# Fitting a nanobody to Spt5

How can one binder satisfy a surface that is both oily and charged? On transcription elongation factor Spt5 from Candidatus Methanoliparales, this site mixes aromatic and aliphatic side chains with acids and bases. A nanobody must cover the nonpolar parts while compensating any charged group it strips of water.

Target sequence: MSNVDLNIYIVKTVAGEERNVADMIMTKINTMDKTSIASILVPYGLKGYFMIEGGVLEEIEEIVKGIPHAKGIIKGSVPLSEIEPFLMPQPSAAKVKIGDIVEIINGPFKGEKAKVKKVDINKEEITVEFFESMVIIPVTVKGSSIRVIDSDTEDKK

Starting nanobody: QVQLVESGGGLVQPGGSLRLSCVASGFFFALLDMNWFRQAPGKEREFVAGVSADDGSTYYADSVKGRFTVSRDDAKNTVYLQMNSLKPEDTGVYYCKRPRYRGLPDLWGQGTQVTVSS

Folding the sequences together gives this model.
């Protein structure tokens, strides 16, 4: 069997109950003779969700059935590469590139849309240029103060 | 497997309405922002609307504010664009986009044609 193509299933929980639900699942698995579940992943800071690697949907649904604070399994499985960003924290400025369209999410420019002109990963600072004419000079904000709306890349070089 | 598929485009008269849908598969849709873009012939692709995964906040280009409404249904992995009071200048191919996020690259749908014509 070629084997290494493990599915990731996402379990929804009551926020704050992720580890408790995962522990109850582990207890259930420990009473089983065999399972195809490879691991249970409870990422730090991911509220209301955790992941199960391996197994099949029917098995996971049965194991989760009746566990308090478990809200179900999100339909479909995903590959590991699509959940890796949720497993580890990353610097906020690493989420943007020059040319991206962003929205400011806090501070005096909250709600304004802008284009990224410079990124300083070391300082976690992003310099943006606003589309609105009332803000006519580039402004530098913290990476945590923005949300990427569109990745309009200019990385031709 | 990882994809976005738009639907709901068509031909409509000025003043009419259309509802676009975009179905996502193969990624953690509930935790990722989703945007709509459009491209008229001979023009660059432009932002239309977006919806945040964090708090459901919505954002609109000035040209569509008050006429378009973006929404998401995380249970169906679907983002919607309700377009009302359509104008000929709204004509174009409408694209669903998952913006780049923490190492995940931009993901674009194939697009759906919207034509507003008398």
């Amino acid at each position: 069997m070629s084997n290494v193509d493990l599915n990731i299933y996402i379990v929804k929980t009551v926020a704050g109950e992720e580890r408790n639900v995962a522990d109850m699942i582990m207890t259930k698995i420990n009473t089983m003779d065999k399972t195809s579940i490879a691991s249970i992943l409870v990422p730090y800071g991911l509220k209301g969700y955790f992941m199960i690697e391996g197994g099949v949907l029917e098995e996971i649904e049965e194991i989760v059935k009746g566990i308090p604070h478990a809200k179900g399994i999100i339909k479909g499985s995903v590959p590991l590469s699509e959940i890796e960003p949720f497993l580890m924290p990353q610097p906020s400025a690493a989420k943007v590139k020059i040319g991206d369209i962003v929205e400011i999410i806090n501070g005096p420019f909250k709600g304004e849309k802008a284009k990224v002109k410079k990124v300083d990963i070391n300082k976690e600072e992003i310099t943006v240029e606003f589309f609105e004419s009332m803000v006519i000079i580039p402004v530098t904000v913290k990476g945590s103060s923005i949300r990427v709306i569109d990745s309009d890349t200019e990385d031709k070089k | 497997q990882v994809q976005l598929v738009e639907s709901g485009g068509g031909l409509v008269q000025p003043g009419g309405s259309l509802r676009l849908s975009c179905v996502a598969s193969g990624f953690f849709f509930a935790l990722l922002d989703m945007n709509w873009f459009r491209q008229a012939p001979g023009k660059e692709r432009e932002f239309v609307a977006g919806v945040s995964a964090d708090d459901g906040s919505t954002y609109y280009a000035d040209s569509v504010k008050g006429r378009f409404t973006v929404s998401r249904d995380d249970a169906k992995n679907t983002v919607y664009l309700q377009m009302n009071s359509l104008k000929p200048e709204d004509t174009g191919v409408y694209y669903c986009k998952r913006p780049r996020y923490r190492g995940l690259p931009d993901l674009w749908g194939q697009g759906t044609q919207v034509t507003v014509s008398s």

Numbering is sequential along each chain, with no antibody scheme applied. All structures are computed, and every verdict on binding is a prediction drawn from a modelled interface, not a measurement. Each variant is made from, and compared with, the incumbent: the best design so far.

## 1. Position 30

Binder A30, in CDR1, rests against target Y49. What is the predicted impact of A to I at position 30 on binding strength?

Result: Predicted strength decreases. The variant cannot be placed reliably on the target, so no contacts explain the loss.

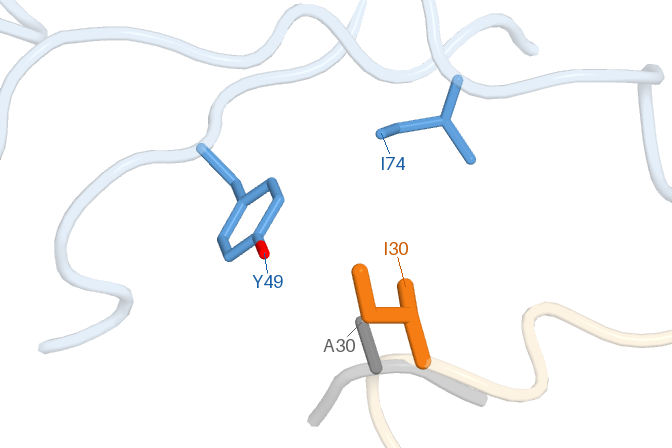
A to I at position 30 near target Y49 and I74, with the old side chain gray, the new one orange and target residues blue. Throughout, dashed lines are the polar contacts of just the one model drawn; only those that persist from model to model count as bonds in the text.

## 2. Positions 33 and 55

Binder D33 (CDR1) grazes target V148, and binder D55 (CDR2) forms a salt bridge with target R147. After D to Y at position 33 and D to E at position 55, does the nanobody bind more or less avidly?

Result: Far less avidly, the prediction suggests. No dependable pose emerges. Either the added ring or the longer acid could be responsible.

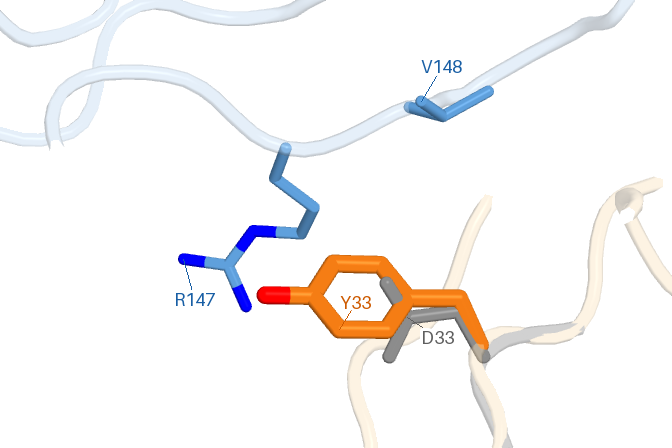
D to Y at position 33, laid onto the earlier design's pose, with target R147 and V148.

## 3. Positions 52 and 102

Binder S52 (CDR2) only brushes target R147, while binder R102 (CDR3) lies against target Q90. Do S to G at position 52 and R to Y at position 102 help or hurt?

Result: They help predicted binding, and this variant becomes the incumbent. G52 still hardly meets R147. Y102 spreads over target P85, Q90, P91, A94 and K95 and hydrogen-bonds to the P91 backbone. A flat ring with a polar tip plausibly suits these prolines and exposed backbone, though the two mutations' contributions cannot be separated.

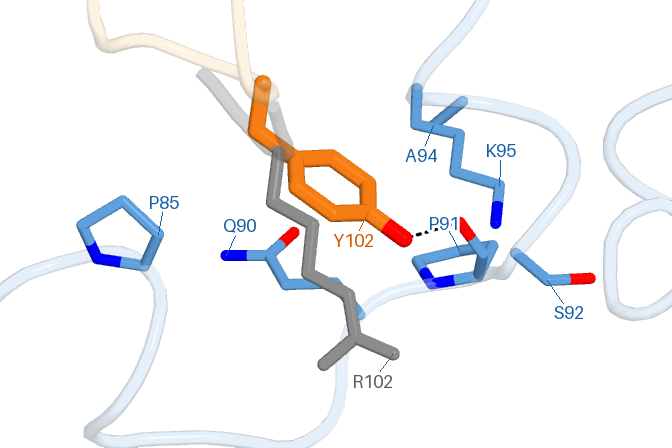
R to Y at position 102 among target P85, Q90, P91, A94 and K95.

## 4. Position 52

Binder G52 has no side chain and scarcely reaches target R147. Does G to W at position 52 loosen the nanobody's hold?

Result: No, the modelled hold becomes firmer, and W52 joins Y102 in the new incumbent. The indole lies against target R147 and I149, and binder D54 gains a salt bridge to R147. Binder N35, F37 and F47 lose their contacts with target I149 and D150. The trade probably pays because a broad aromatic face suits both arginine and isoleucine.

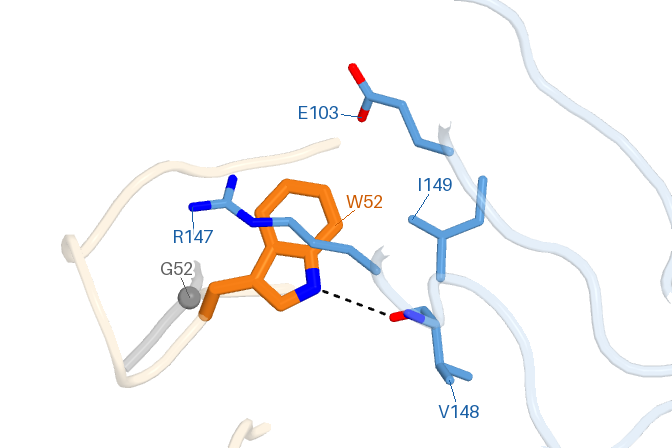
G to W at position 52 beside target R147, V148 and I149.

## 5. Positions 59 and 101

Binder Y59 (CDR2) leans on target I149 and hydrogen-bonds to its backbone; binder Y101 (CDR3) covers target P85 and F86. What happens with Y to E at position 59 and Y to L at position 101?

Result: Predicted binding gets much weaker, with no trustworthy pose. Removing rings from separate patches may cost too much packing, but neither mutation can be singled out.

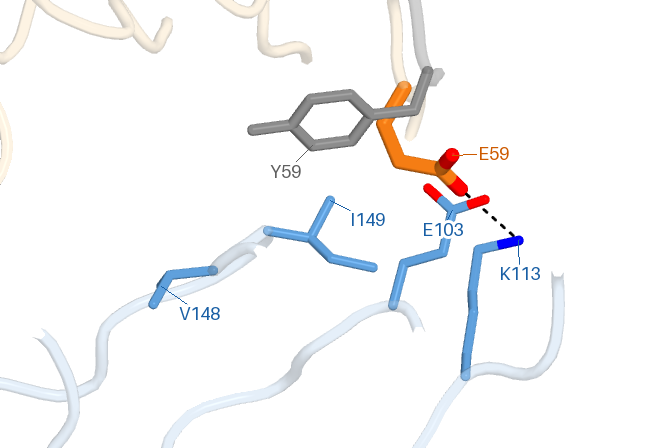
Y to E at position 59 near target E103, K113 and I149.

## 6. Position 32

Binder L32 (CDR1) sits against target F86. Is L to F at position 32 expected to increase affinity?

Result: No, a decrease is expected. F32 still meets F86, but binder F28 leaves target Y49 and F86 for I8, V78 and I83. The larger side chain seems to displace a well-seated neighbour.

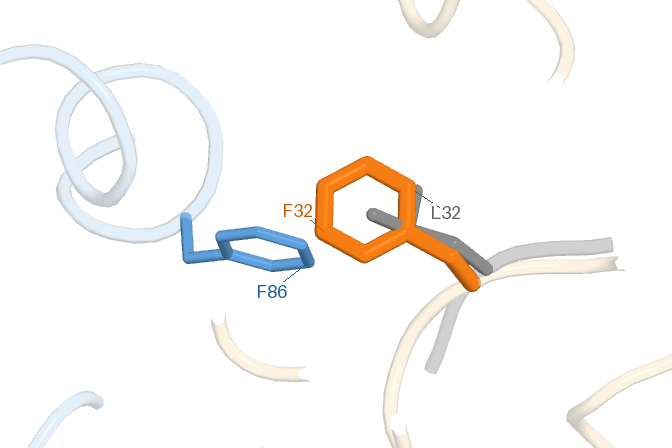
L to F at position 32 beside target F86.

## 7. Position 30

In the current incumbent, binder A30 makes only glancing contact with target Y49. What impact does A to I at position 30 have here?

Result: Predicted strength is essentially unaffected, and the incumbent stays. I30 does settle against Y49, so extra contact need not bring a benefit. The same mutation hurt the starting design, suggesting that its effect depends on the rest of the interface.

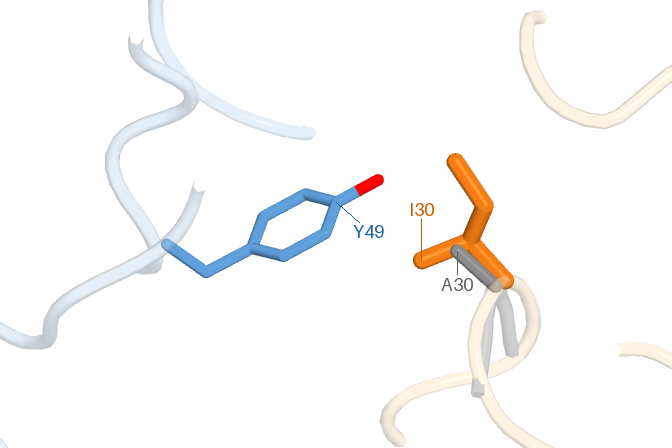
A to I at position 30 beside target Y49.

## 8. Positions 29 and 102

Binder F29 (CDR1) has no consistent target contact. Binder Y102 touches target Q90, A94 and K95 and hydrogen-bonds to the P91 backbone. After F to V at position 29 and Y to R at position 102, is binding more or less avid?

Result: Less avid, according to the model. V29 also stays clear of the target, and R102 keeps only Q90. Binder F27 loses target E82, and binder F28 slips off target Y49 and M51. Both the lost tyrosine contacts and a reshaped CDR1 may contribute.

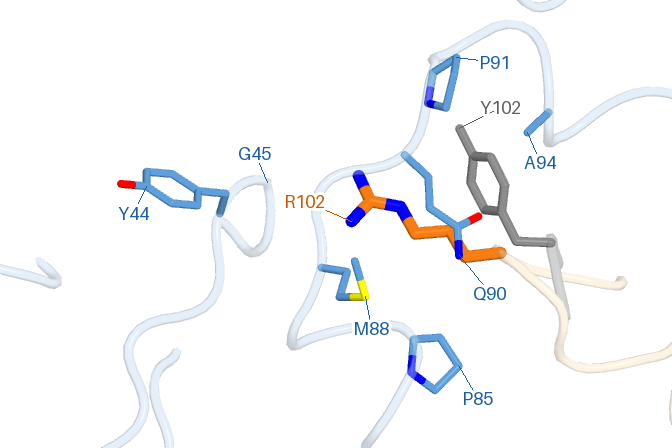
Y to R at position 102 near target P85, Q90, P91 and A94.

## 9. Position 101

Binder Y101 lies across target P85 and F86. Does Y to D at position 101 help or hurt?

Result: It badly hurts predicted binding. D101 merely grazes target K95, and binder Y102 shifts toward target F86, losing A94, K95 and its hydrogen bond to P91. A small acid cannot cover this nonpolar patch, and the ring at 101 probably also positions its neighbour.

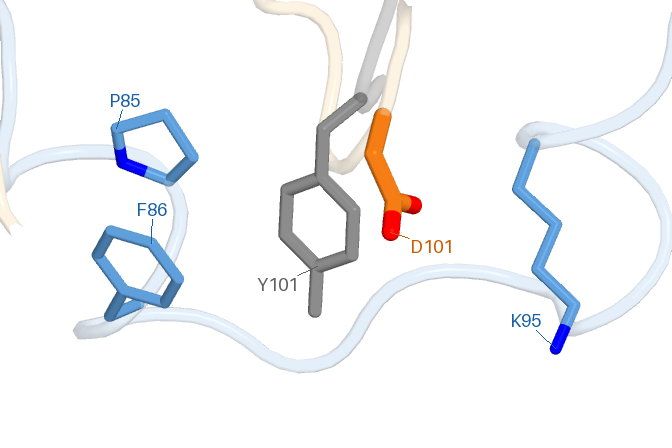
Y to D at position 101 with target P85, F86 and K95.

## 10. Positions 52 and 102

Binder W52 covers target R147 and I149, while binder Y102 engages target Q90, P91, A94 and K95. Do W to D at position 52 and Y to R at position 102 reduce the hold?

Result: Yes, the predicted hold is greatly reduced. D52 forms a salt bridge with R147, but binder D54, D55 and S57 lose their bonds to it. R102 hydrogen-bonds to target Q90 and the P85 backbone while giving up P91, A94 and K95. The new polar contacts apparently cannot repay the lost rings and disrupted network.

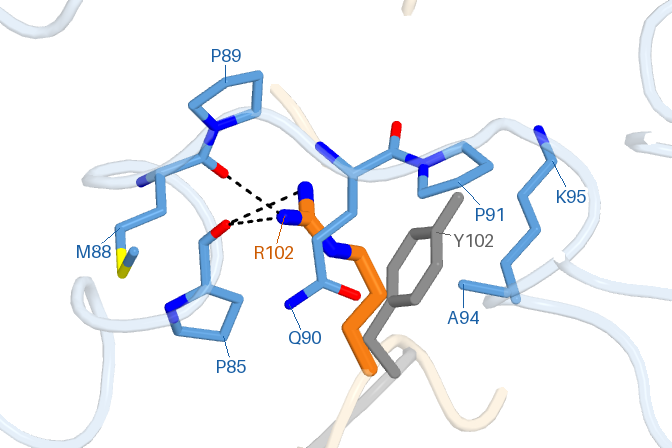
Y to R at position 102 among target P85, Q90, P91, A94 and K95.

## 11. Positions 32 and 100

Binder L32 touches target F86. Binder R100 (CDR3) forms a salt bridge with target D100 and lies along target K97, despite their like charges. What happens with L to F at position 32 and R to S at position 100?

Result: Predicted binding weakens sharply. F32 keeps F86, but binder F28 loses it, and binder F27 loses target E82. S100 only skims target S151. F32 alone is less damaging, so the missing arginine probably adds to the cost.

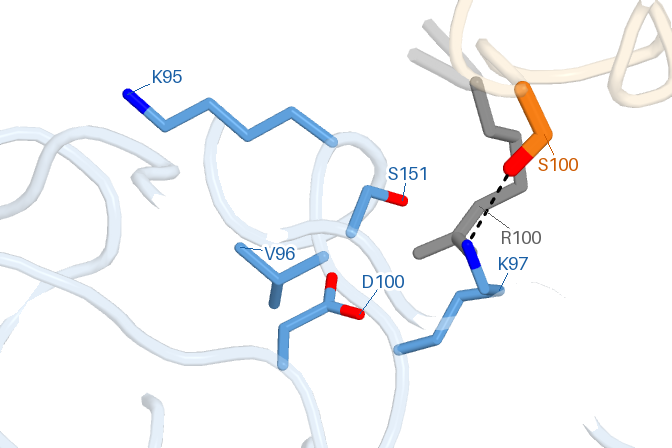
R to S at position 100 near target K97, D100 and S151.

## 12. Position 100

Binder R100 pairs with target D100 while sitting close to the positive target K97. Is R to L at position 100 expected to increase affinity?

Result: No, a large decrease is expected. L100 still rests on K97, but the salt bridge is gone, and binder Y102 loses target K95 and its hydrogen bond to P91. The ion pair seems to outweigh any repulsion from K97.

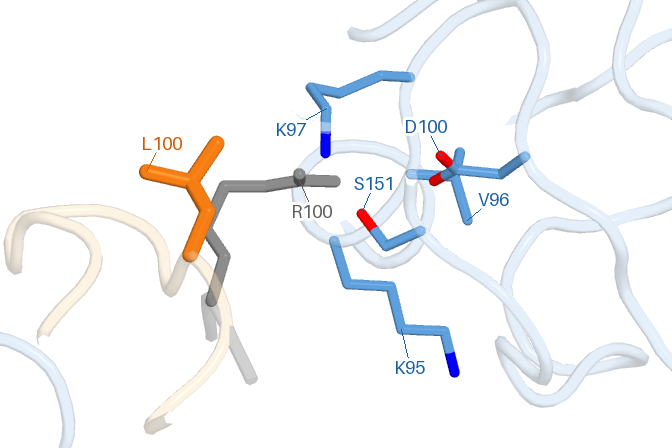
R to L at position 100 near target K95, K97 and D100.

## 13. Positions 28 and 55

Binder F28 (CDR1) nestles among target I10, Y49, M51 and F86, and binder D55 pairs with target R147. How do F to P at position 28 and D to A at position 55 affect binding strength?

Result: Predicted strength decreases. P28 touches target E82, I83 and F86 but misses I10, Y49 and M51, and A55 makes no lasting contact. Shallower packing and the lost salt bridge are both plausible causes.

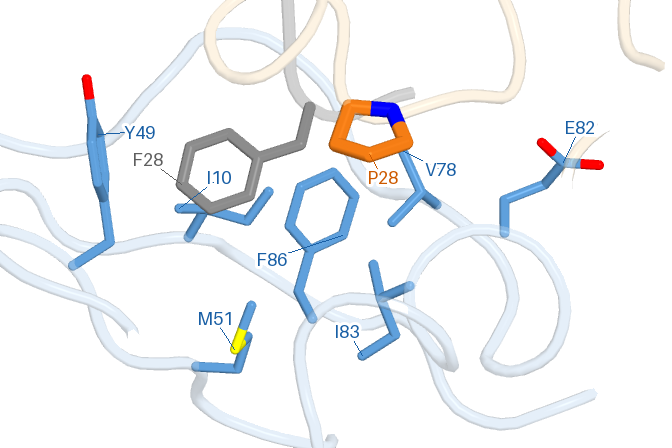
F to P at position 28 with target I10, Y49, M51, E82, I83 and F86.

## 14. Position 98

Binder R98 (CDR3) forms a salt bridge with target E82. After R to L at position 98, does the nanobody bind more or less avidly?

Result: Much less avidly, in the prediction, and no convincing pose is found. Binder V2, F27 and L104 also press on E82 in the incumbent, so leucine may leave that acid enclosed without a countercharge.

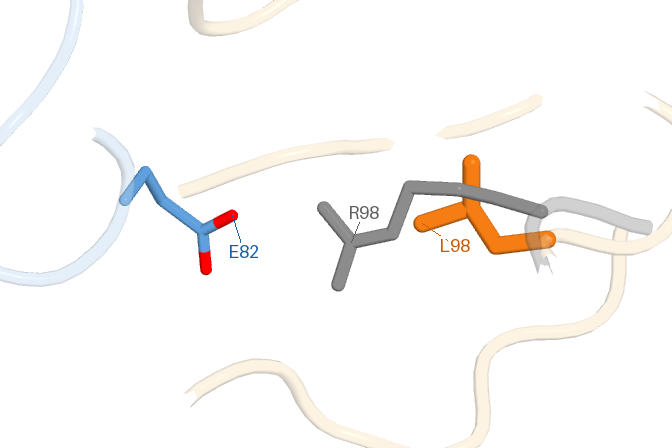
R to L at position 98, laid onto the earlier design's pose, with target E82.

## 15. Positions 28 and 52

Binder F28 contacts target I10, Y49, M51 and F86; binder W52 contacts target R147 and I149. Do F to Y at position 28 and W to E at position 52 help or hurt?

Result: They severely hurt predicted binding, leaving the pose uncertain. A hydroxyl may sit poorly in the oily patch, or another acid may crowd binder D54 and D55.

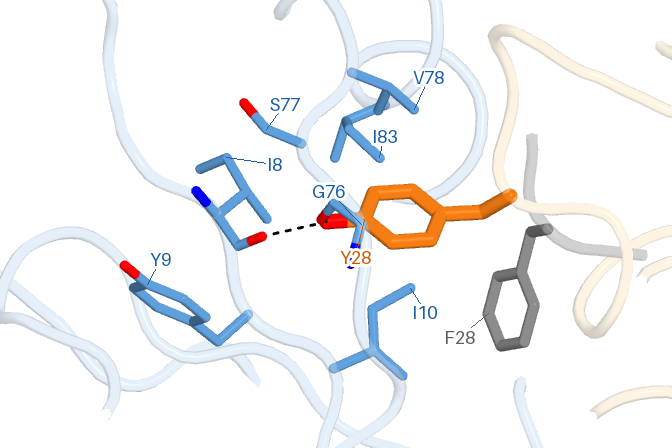
F to Y at position 28 near target I8, I10, V78 and I83.

## 16. Position 100

Binder R100 lies beside oppositely charged target residues, D100 and K97. Does R to E at position 100 reduce the hold?

Result: Yes, the modelled hold is reduced. E100 switches the salt bridge to K97, and binder N35 and F37 pick up target D150. The loss is smaller than with leucine, suggesting that either ion pair beats none, although arginine fits best.

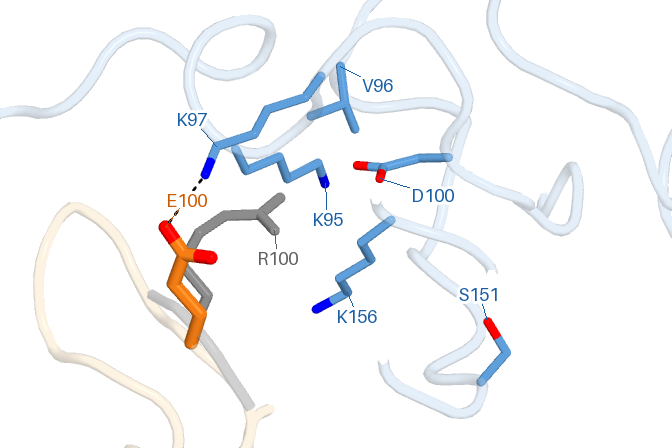
R to E at position 100 near target K95, K97 and D100.

## 17. Positions 55 and 59

Binder D55 pairs with target R147, and binder Y59 holds target I149 through packing and a backbone hydrogen bond. What happens with D to W at position 55 and Y to R at position 59?

Result: Predicted binding gets weaker. W55 finds no stable partner, and R59 trades I149 for a salt bridge with target E103. Binder D33 now pairs with R147, while binder S57 loses its hydrogen bond there. The replacement ion pairs seem insufficient compensation.

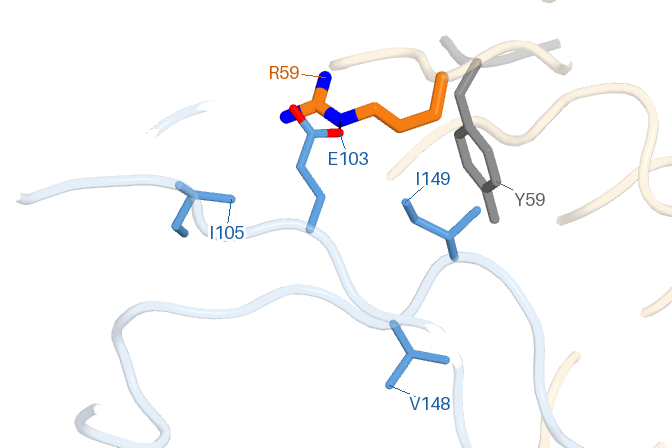
Y to R at position 59 with target E103, I105 and I149.

## 18. Positions 57 and 98

Binder S57 (CDR2) hydrogen-bonds to target R147, and binder R98 pairs with target E82. Are S to Y at position 57 and R to N at position 98 expected to increase affinity?

Result: No, a steep decrease is expected, without a credible pose. Losing the charge at 98 could suffice, as variant 14 suggests, so the effect of Y57 remains unknown.

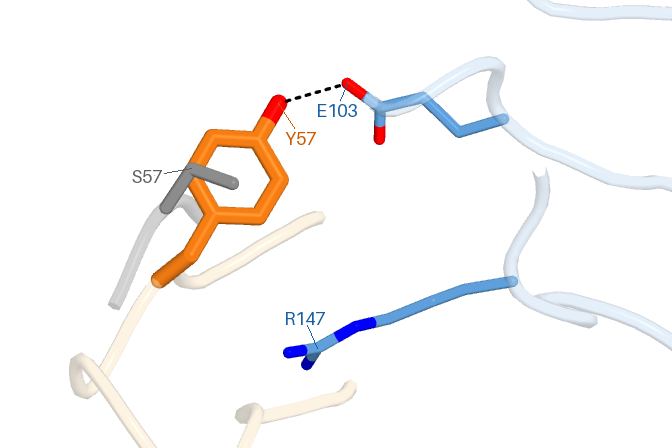
S to Y at position 57 near target E103 and R147.

## What the predictions favor

The best design is variant 4, carrying S to W at position 52 and R to Y at position 102. Its predicted binding is far better than the starting nanobody's, with moderate confidence in the modelled interface.

Final nanobody: QVQLVESGGGLVQPGGSLRLSCVASGFFFALLDMNWFRQAPGKEREFVAGVWADDGSTYYADSVKGRFTVSRDDAKNTVYLQMNSLKPEDTGVYYCKRPRYYGLPDLWGQGTQVTVSS

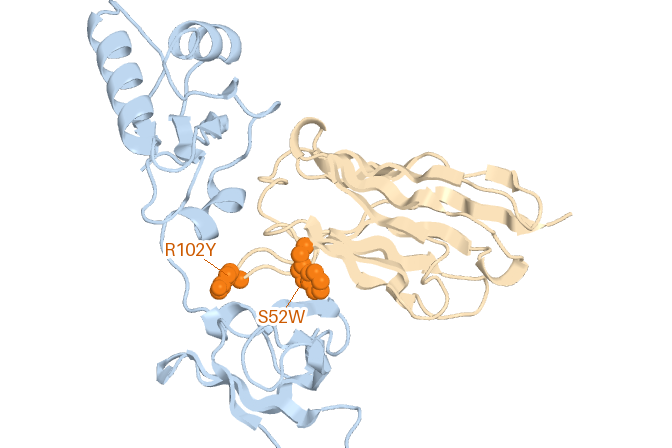
The final complex, with the target pale blue, the binder pale orange and side chains that differ from the start as orange spheres.

The predictions favor aromatic cover for the target's nonpolar surfaces: binder W52 over target R147 and I149, and binder Y101 over target P85 and F86. Paired mutations give less direct support to binder F28 against target I10, Y49 and M51, and to binder Y59 and Y102, whose hydrogen bonds reach the target backbone at I149 and P91.

They also favor matched charges: arginine at binder 98 for target E82, arginine at binder 100 for target D100 and, less certainly, binder D54, D55 and S57 around target R147.

They argue against making either arginine nonpolar, exchanging interface rings for acids, or enlarging binder L32 to phenylalanine. A new contact is worth little if it unseats the ones around it.